A minibinder against a stress-response A/B barrel protein

An asparagine projects from a helix of the target, a stress-response A/B barrel domain-containing protein from Bacteroidota. Its amide can both donate and accept hydrogen bonds, and it sits among leucine and isoleucine side chains, facing a helical minibinder of 94 residues. Every structure and binding outcome described here comes from computation rather than experiment.

Target sequence: MIKHIVIFKLSPPYTREEKDASVKKLKDIFGPLGEKLGFPLEYRTGVNILEADHAGDFVIDSLFASADDLNRYILSGEHKDAVARASAVRKTKLTVDYTI

Starting binder: SLLENIMAQKLKEKIKKLAKKIFDTIDKIEKLGKADEVQVLEDLHIDSMGAFMRQDFSKPDALKVAKEYWKIFSKRYKQLKKLLKKAKKDNGLQ

The asparagine is target N71. The first design carries A51K in binder helix 2, where the alanine hydrogen bonds to N71 through its backbone and rests against target N71, I74 and L75. The binder with A51K should bind far less avidly than the starting sequence, which remains the current lead. No reliable complex emerges, probably because a long, charged side chain cannot fit where the backbone comes so close to the target.

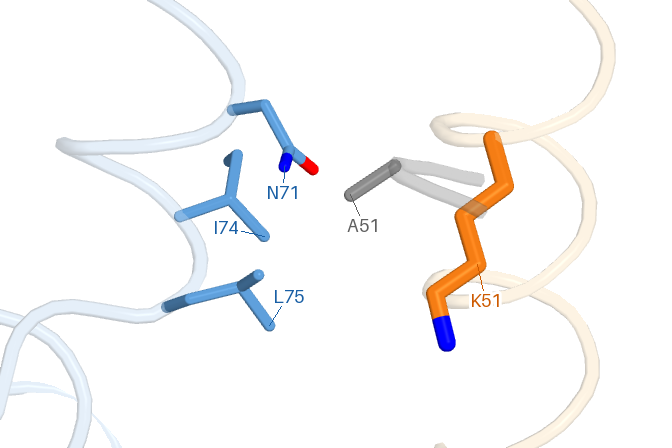
Binder mutation A51K, with the old side chain in gray, the new one in orange and target N71, I74 and L75 in blue. The close-ups each come from a single predicted structure, whose polar contacts are dashed; some don't hold up in repeat predictions, and the text doesn't count them.

Q55H alters the binder loop after helix 2, where the glutamine hydrogen bonds to target N71. Once it is introduced, the binder is predicted to become much weaker. Its placement on the target is now uncertain. Histidine can form hydrogen bonds too, but its rigid ring may present them at an unsuitable angle.

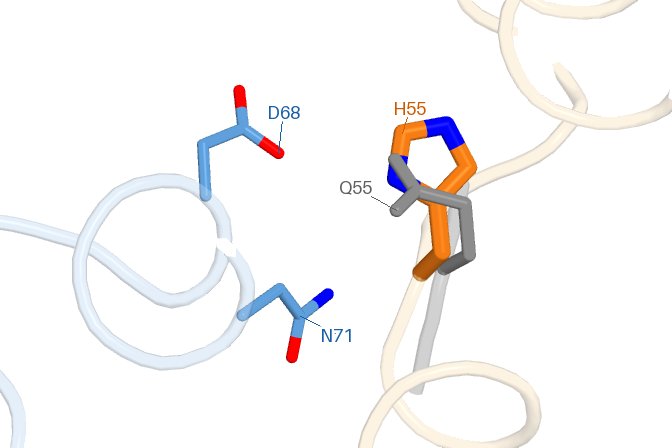
Binder mutation Q55H beside target D68 and N71.

I72M replaces a helix 3 isoleucine that only grazes target L75. If the binder takes on this mutation, its engagement with the target will likely be enhanced. The methionine settles against L75, plausibly because its flexible, unbranched chain reaches farther. Target I74 also gains contact with binder D47 and loses it with A51. This design becomes the current lead.

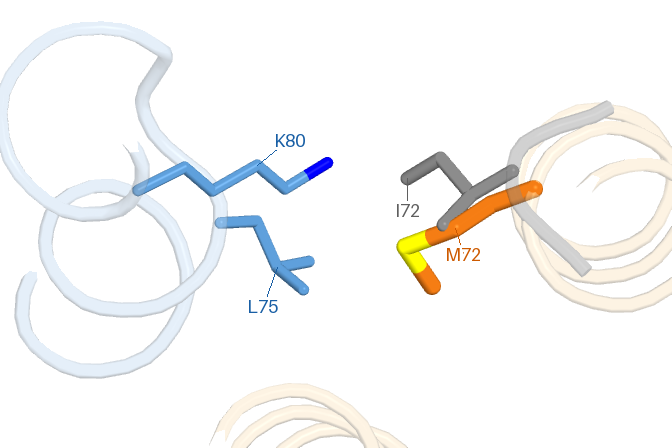
Binder mutation I72M with target L75 and K80.

Y69D changes another helix 3 residue, a tyrosine lying against target L75. The resulting binder should bind far less avidly than the current lead. The model finds no convincing bound arrangement, presumably because a short, charged aspartate cannot cover a leucine as the ring does.

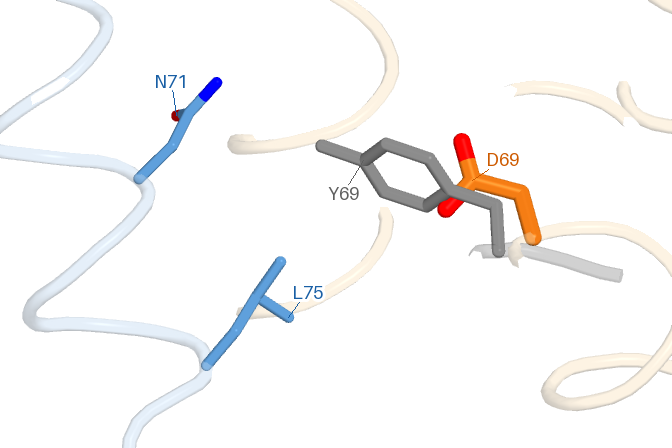
Binder mutation Y69D with target N71 and L75.

I46E puts glutamate in place of a helix 2 isoleucine that has no persistent contact with the target. With it in place, the binder is expected to bind more tightly. The glutamate makes no lasting contact either, but binder D43 gains a hydrogen bond to target S87. The effect appears indirect, and the contacts may not explain it. The current lead now carries I46E/I72M.

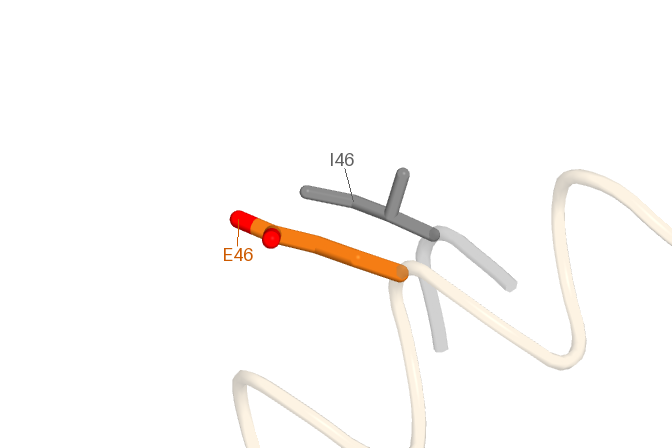
Binder mutation I46E, with no target residue near enough to be drawn.

Q55T shortens the loop glutamine that hydrogen bonds to target N71. If the binder adopts it, engagement will likely improve. Threonine keeps the hydrogen bond and, having fewer rotatable bonds, may give up less freedom in making it. The current lead becomes I46E/Q55T/I72M.

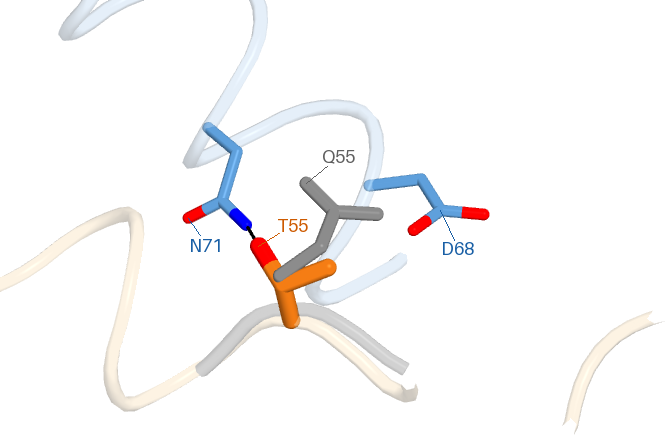
Binder mutation Q55T beside target D68 and N71.

R54K exchanges one positive residue for another in helix 2. In the current lead, the arginine leans on target L70, hydrogen bonds to N71 and forms a salt bridge with D97. The binder with R54K should bind far less avidly. No dependable complex is found, which suggests that charge is insufficient: the broad guanidinium group can engage separate partners in a way that lysine's amine may not.

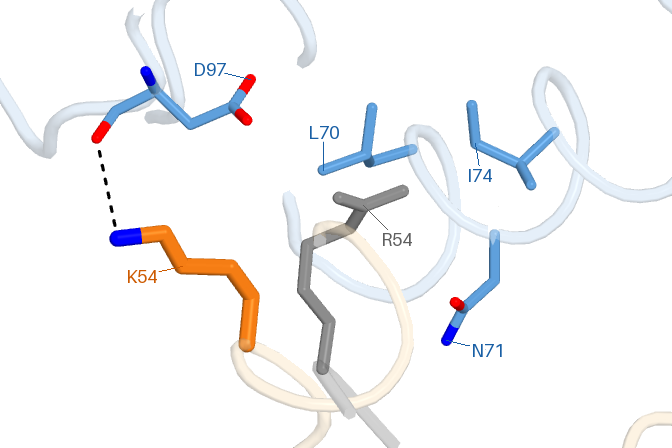
Binder mutation R54K among target L70, N71, I74 and D97.

I22G removes a helix 1 side chain that has no stable contact with the target. Once it is introduced, the binder is computed to be neither tighter nor weaker. Glycine also stays out of the interface. The hydrogen bond from binder D43 to target S87 disappears, hinting that it contributes little. The mutation is not kept.

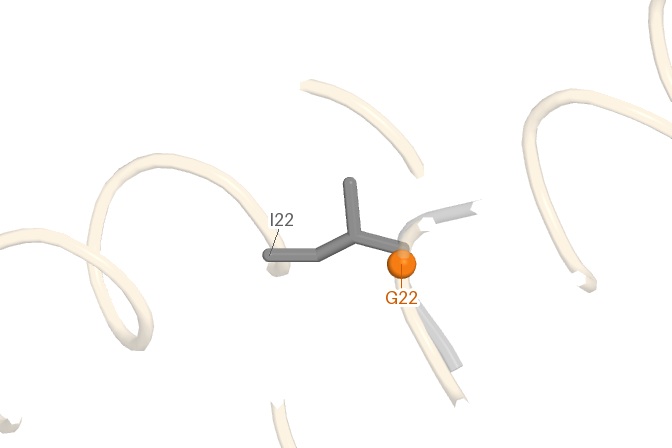
Binder mutation I22G, with no target residue close enough to show.

M49S substitutes serine for a helix 2 methionine that also lacks a lasting target contact. If the binder takes it on, engagement will likely be preserved. Serine finds no partner either, so this side chain seems to matter little to recognition. The current lead is unchanged.

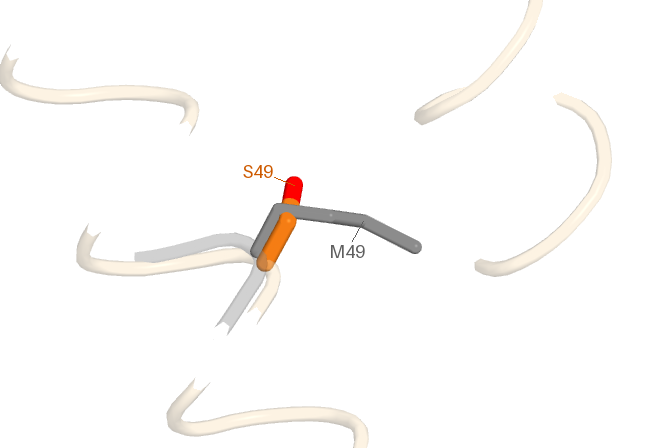
Binder mutation M49S, with no target residue within drawing range.

Y69L places an aliphatic side chain where the binder's tyrosine covers target L75. This design should bind less avidly than the current lead. The leucine only brushes L75, and binder D43 loses its bond to target S87. Taken with the larger predicted loss for aspartate, this suggests that the position needs both nonpolar surface and the reach of the ring.

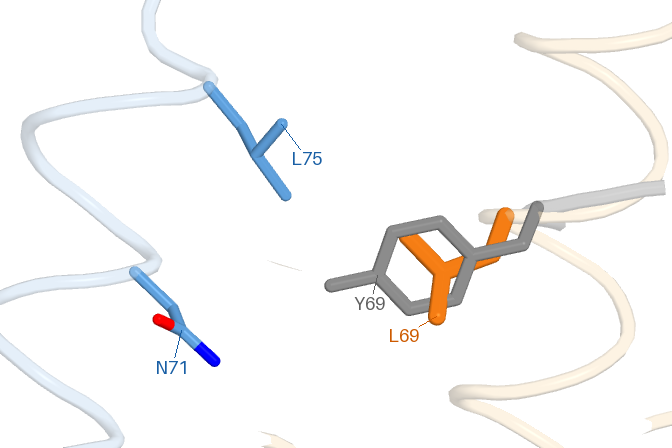
Binder mutation Y69L with target N71 and L75.

T55Y enlarges the loop threonine that hydrogen bonds to target N71. Once tyrosine is introduced, the binder is predicted to become weaker. The ring merely skims target D68 and N71, and the hydrogen bond is lost, as is that between binder D43 and target S87. Both rings tried here fare poorly, probably because neither can place its polar group suitably.

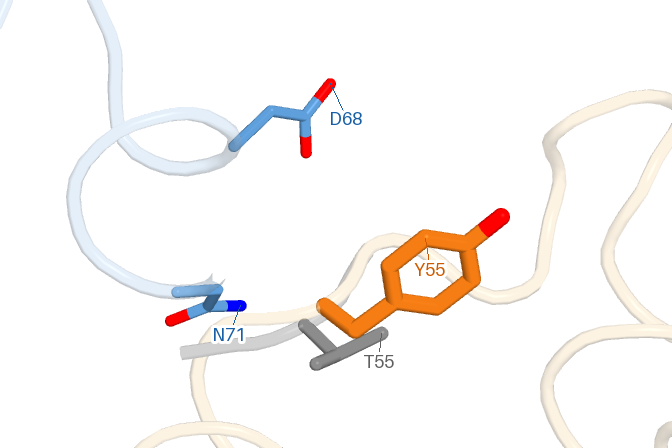
Binder mutation T55Y beside target D68 and N71.

D47N neutralizes a helix 2 aspartate that touches target I74 and forms a salt bridge with K93. If the binder acquires it, engagement will likely be impaired. Asparagine retains the I74 contact but loses the bridge, and the links from binder D43 to target S87 and from binder R54 to target D97 also go. Because the shape hardly changes, the missing charge is the probable cause.

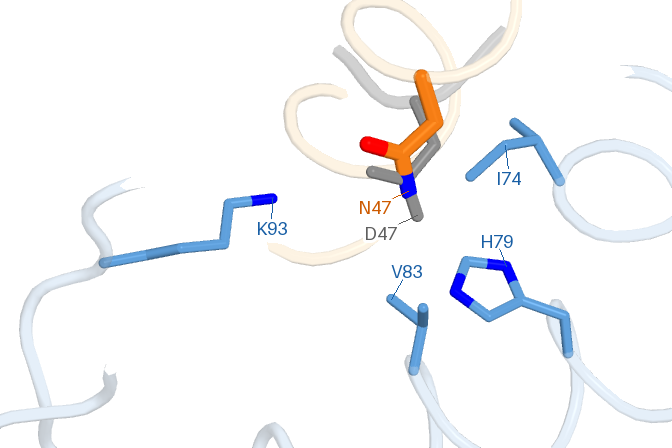
Binder mutation D47N among target I74, H79, V83 and K93.

D43L replaces the helix 2 aspartate that hydrogen bonds to target S87. The binder with D43L should bind about as avidly as the current lead. Leucine lies against target V83 instead, apparently trading a modest polar contact for a comparable nonpolar one. The current lead keeps its aspartate.

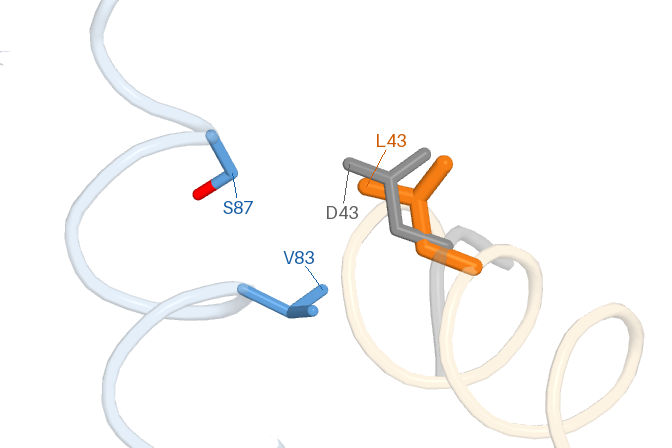
Binder mutation D43L with target V83 and S87.

D47S puts a small, neutral residue where the binder's aspartate meets target I74 and pairs with K93. With this change, the binder is expected to become weaker. Serine makes only glancing contact with target I74, H79 and K93, and the bond from binder D43 to target S87 is lost. A hydroxyl seems to replace neither the charge nor the packing.

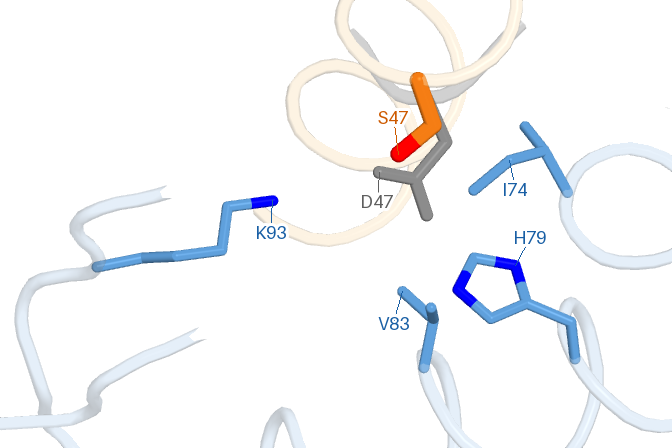
Binder mutation D47S among target I74, H79, V83 and K93.

L44E brings a charge to a helix 2 position where leucine nestles against target K80 and V83. If the binder takes it on, engagement will likely suffer. Glutamate still touches K80 but forms no salt bridge with it, and the V83 contact vanishes along with the bond from binder D43 to target S87. The lysine seems to serve here as a packing surface more than as a charge.

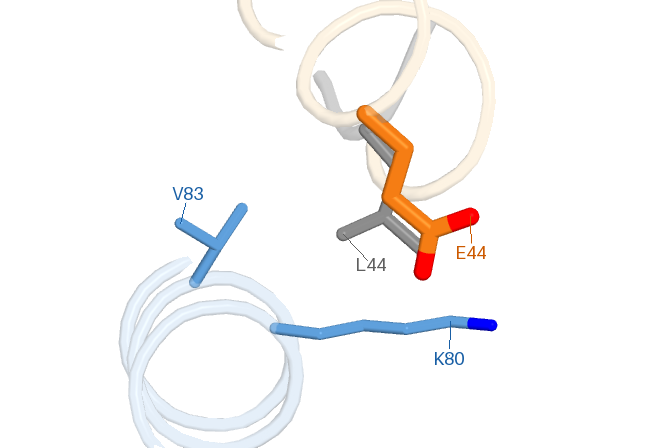
Binder mutation L44E with target K80 and V83.

V40H changes the helix 2 valine that sits against target A84. This binder should hold the target less avidly than the current lead. Histidine has only marginal contact with target A84 and S87, perhaps because a flat, polar ring fits alanine's methyl group less snugly than valine does.

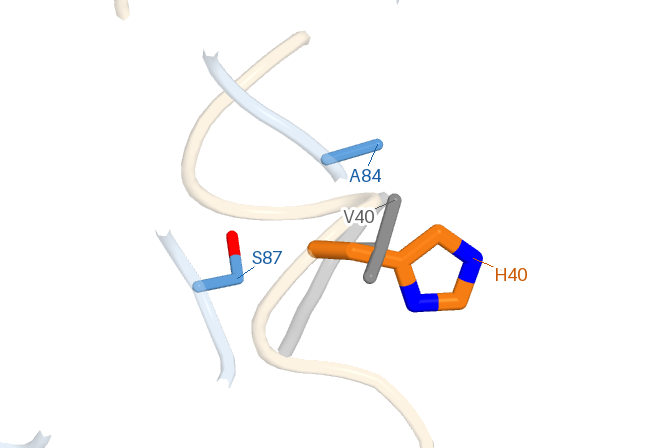
Binder mutation V40H with target A84 and S87.

D47L makes a hydrophobic residue of the binder aspartate that contacts target I74 and K93. Once it is introduced, the modelled binding becomes weaker. Leucine fits against target I74, H79 and V83, but the K93 salt bridge is gone. Binder D43 and R54 lose their links to target S87 and D97, respectively, and binder R76 comes near the like charge of target K80. The added packing apparently cannot repay the electrostatic cost.

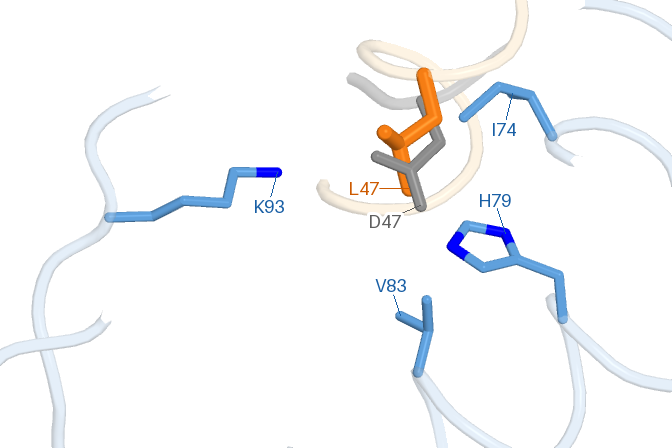
Binder mutation D47L among target I74, H79, V83 and K93.

L44V shortens the binder leucine that spans target K80 and V83. If the binder adopts it, engagement will likely be impaired. Valine reaches only K80, which again has binder R76 unfavorably close. Both substitutions at this position lose V83, suggesting that length matters as well as hydrophobicity.

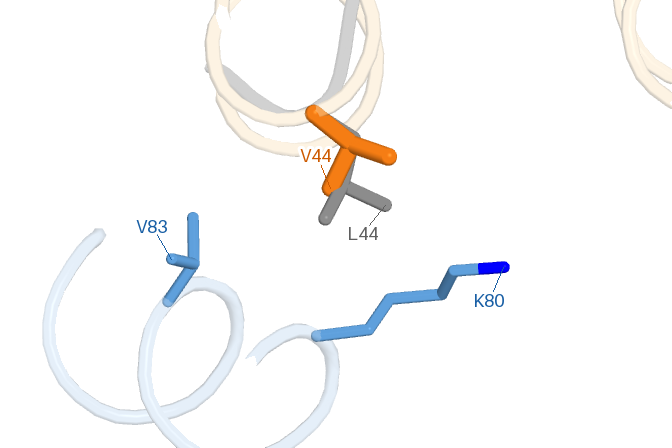
Binder mutation L44V with target K80 and V83.

A51L adds uncharged bulk to the binder alanine that rests on target N71 and L75 and bonds to N71 through its backbone. The binder with A51L should bind far less avidly than the current lead. As with lysine, no trustworthy complex results, which points to size as the shared problem.

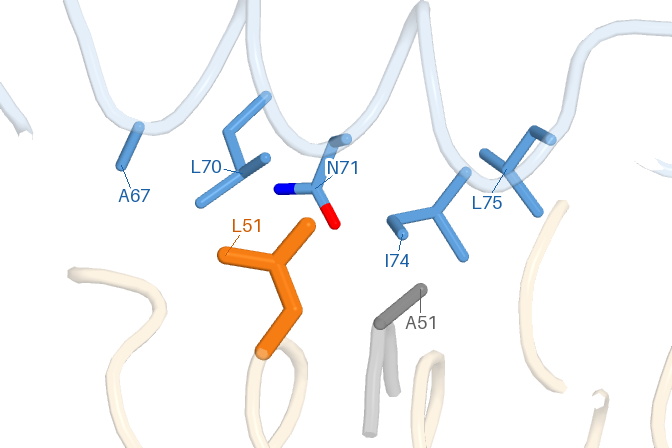
Binder mutation A51L among target A67, L70, N71, I74 and L75.

The best design overall carries I46E/Q55T/I72M. It is predicted to bind far better than the starting binder, and its interface is modelled with confidence.

Final binder: SLLENIMAQKLKEKIKKLAKKIFDTIDKIEKLGKADEVQVLEDLHEDSMGAFMRTDFSKPDALKVAKEYWKMFSKRYKQLKKLLKKAKKDNGLQ

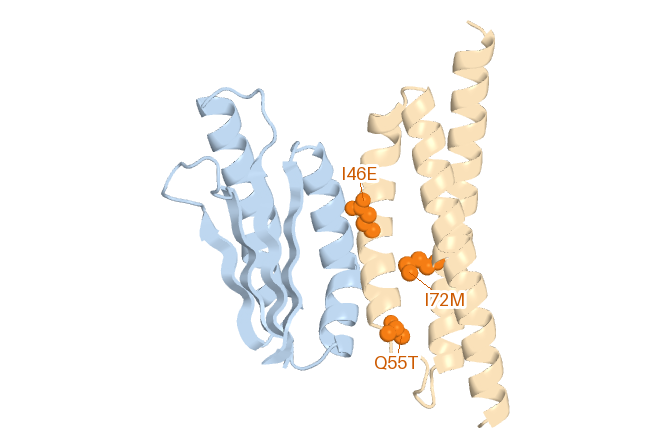
The final complex, with the target in pale blue, the binder in pale orange and the side chains that differ from the start as orange spheres.

The predictions favor a binder that fits closely around target N71, with a small alanine at binder position 51, arginine at 54 to reach target D97 as well, and a compact hydrogen bonding threonine at 55. They favor a negative charge at binder position 47, opposite target K93. Nonpolar contacts do best with side chains of matching reach: binder Y69 and M72 on target L75, binder L44 across target K80 and V83, and binder V40 on target A84. Binder K59 pairs with target D68, although its contribution is untested. Glutamate is preferred to isoleucine at binder position 46 for no clear structural reason, while positions 22, 43 and 49 tolerate the substitutions tried.

The predictions weigh most heavily against bulk at binder position 51, lysine at 54, histidine at 55 and aspartate at 69. They also disfavor a neutral residue at 47, histidine at 40, tyrosine at 55, and replacements at 44 or 69 that give up the packing against target V83 or L75.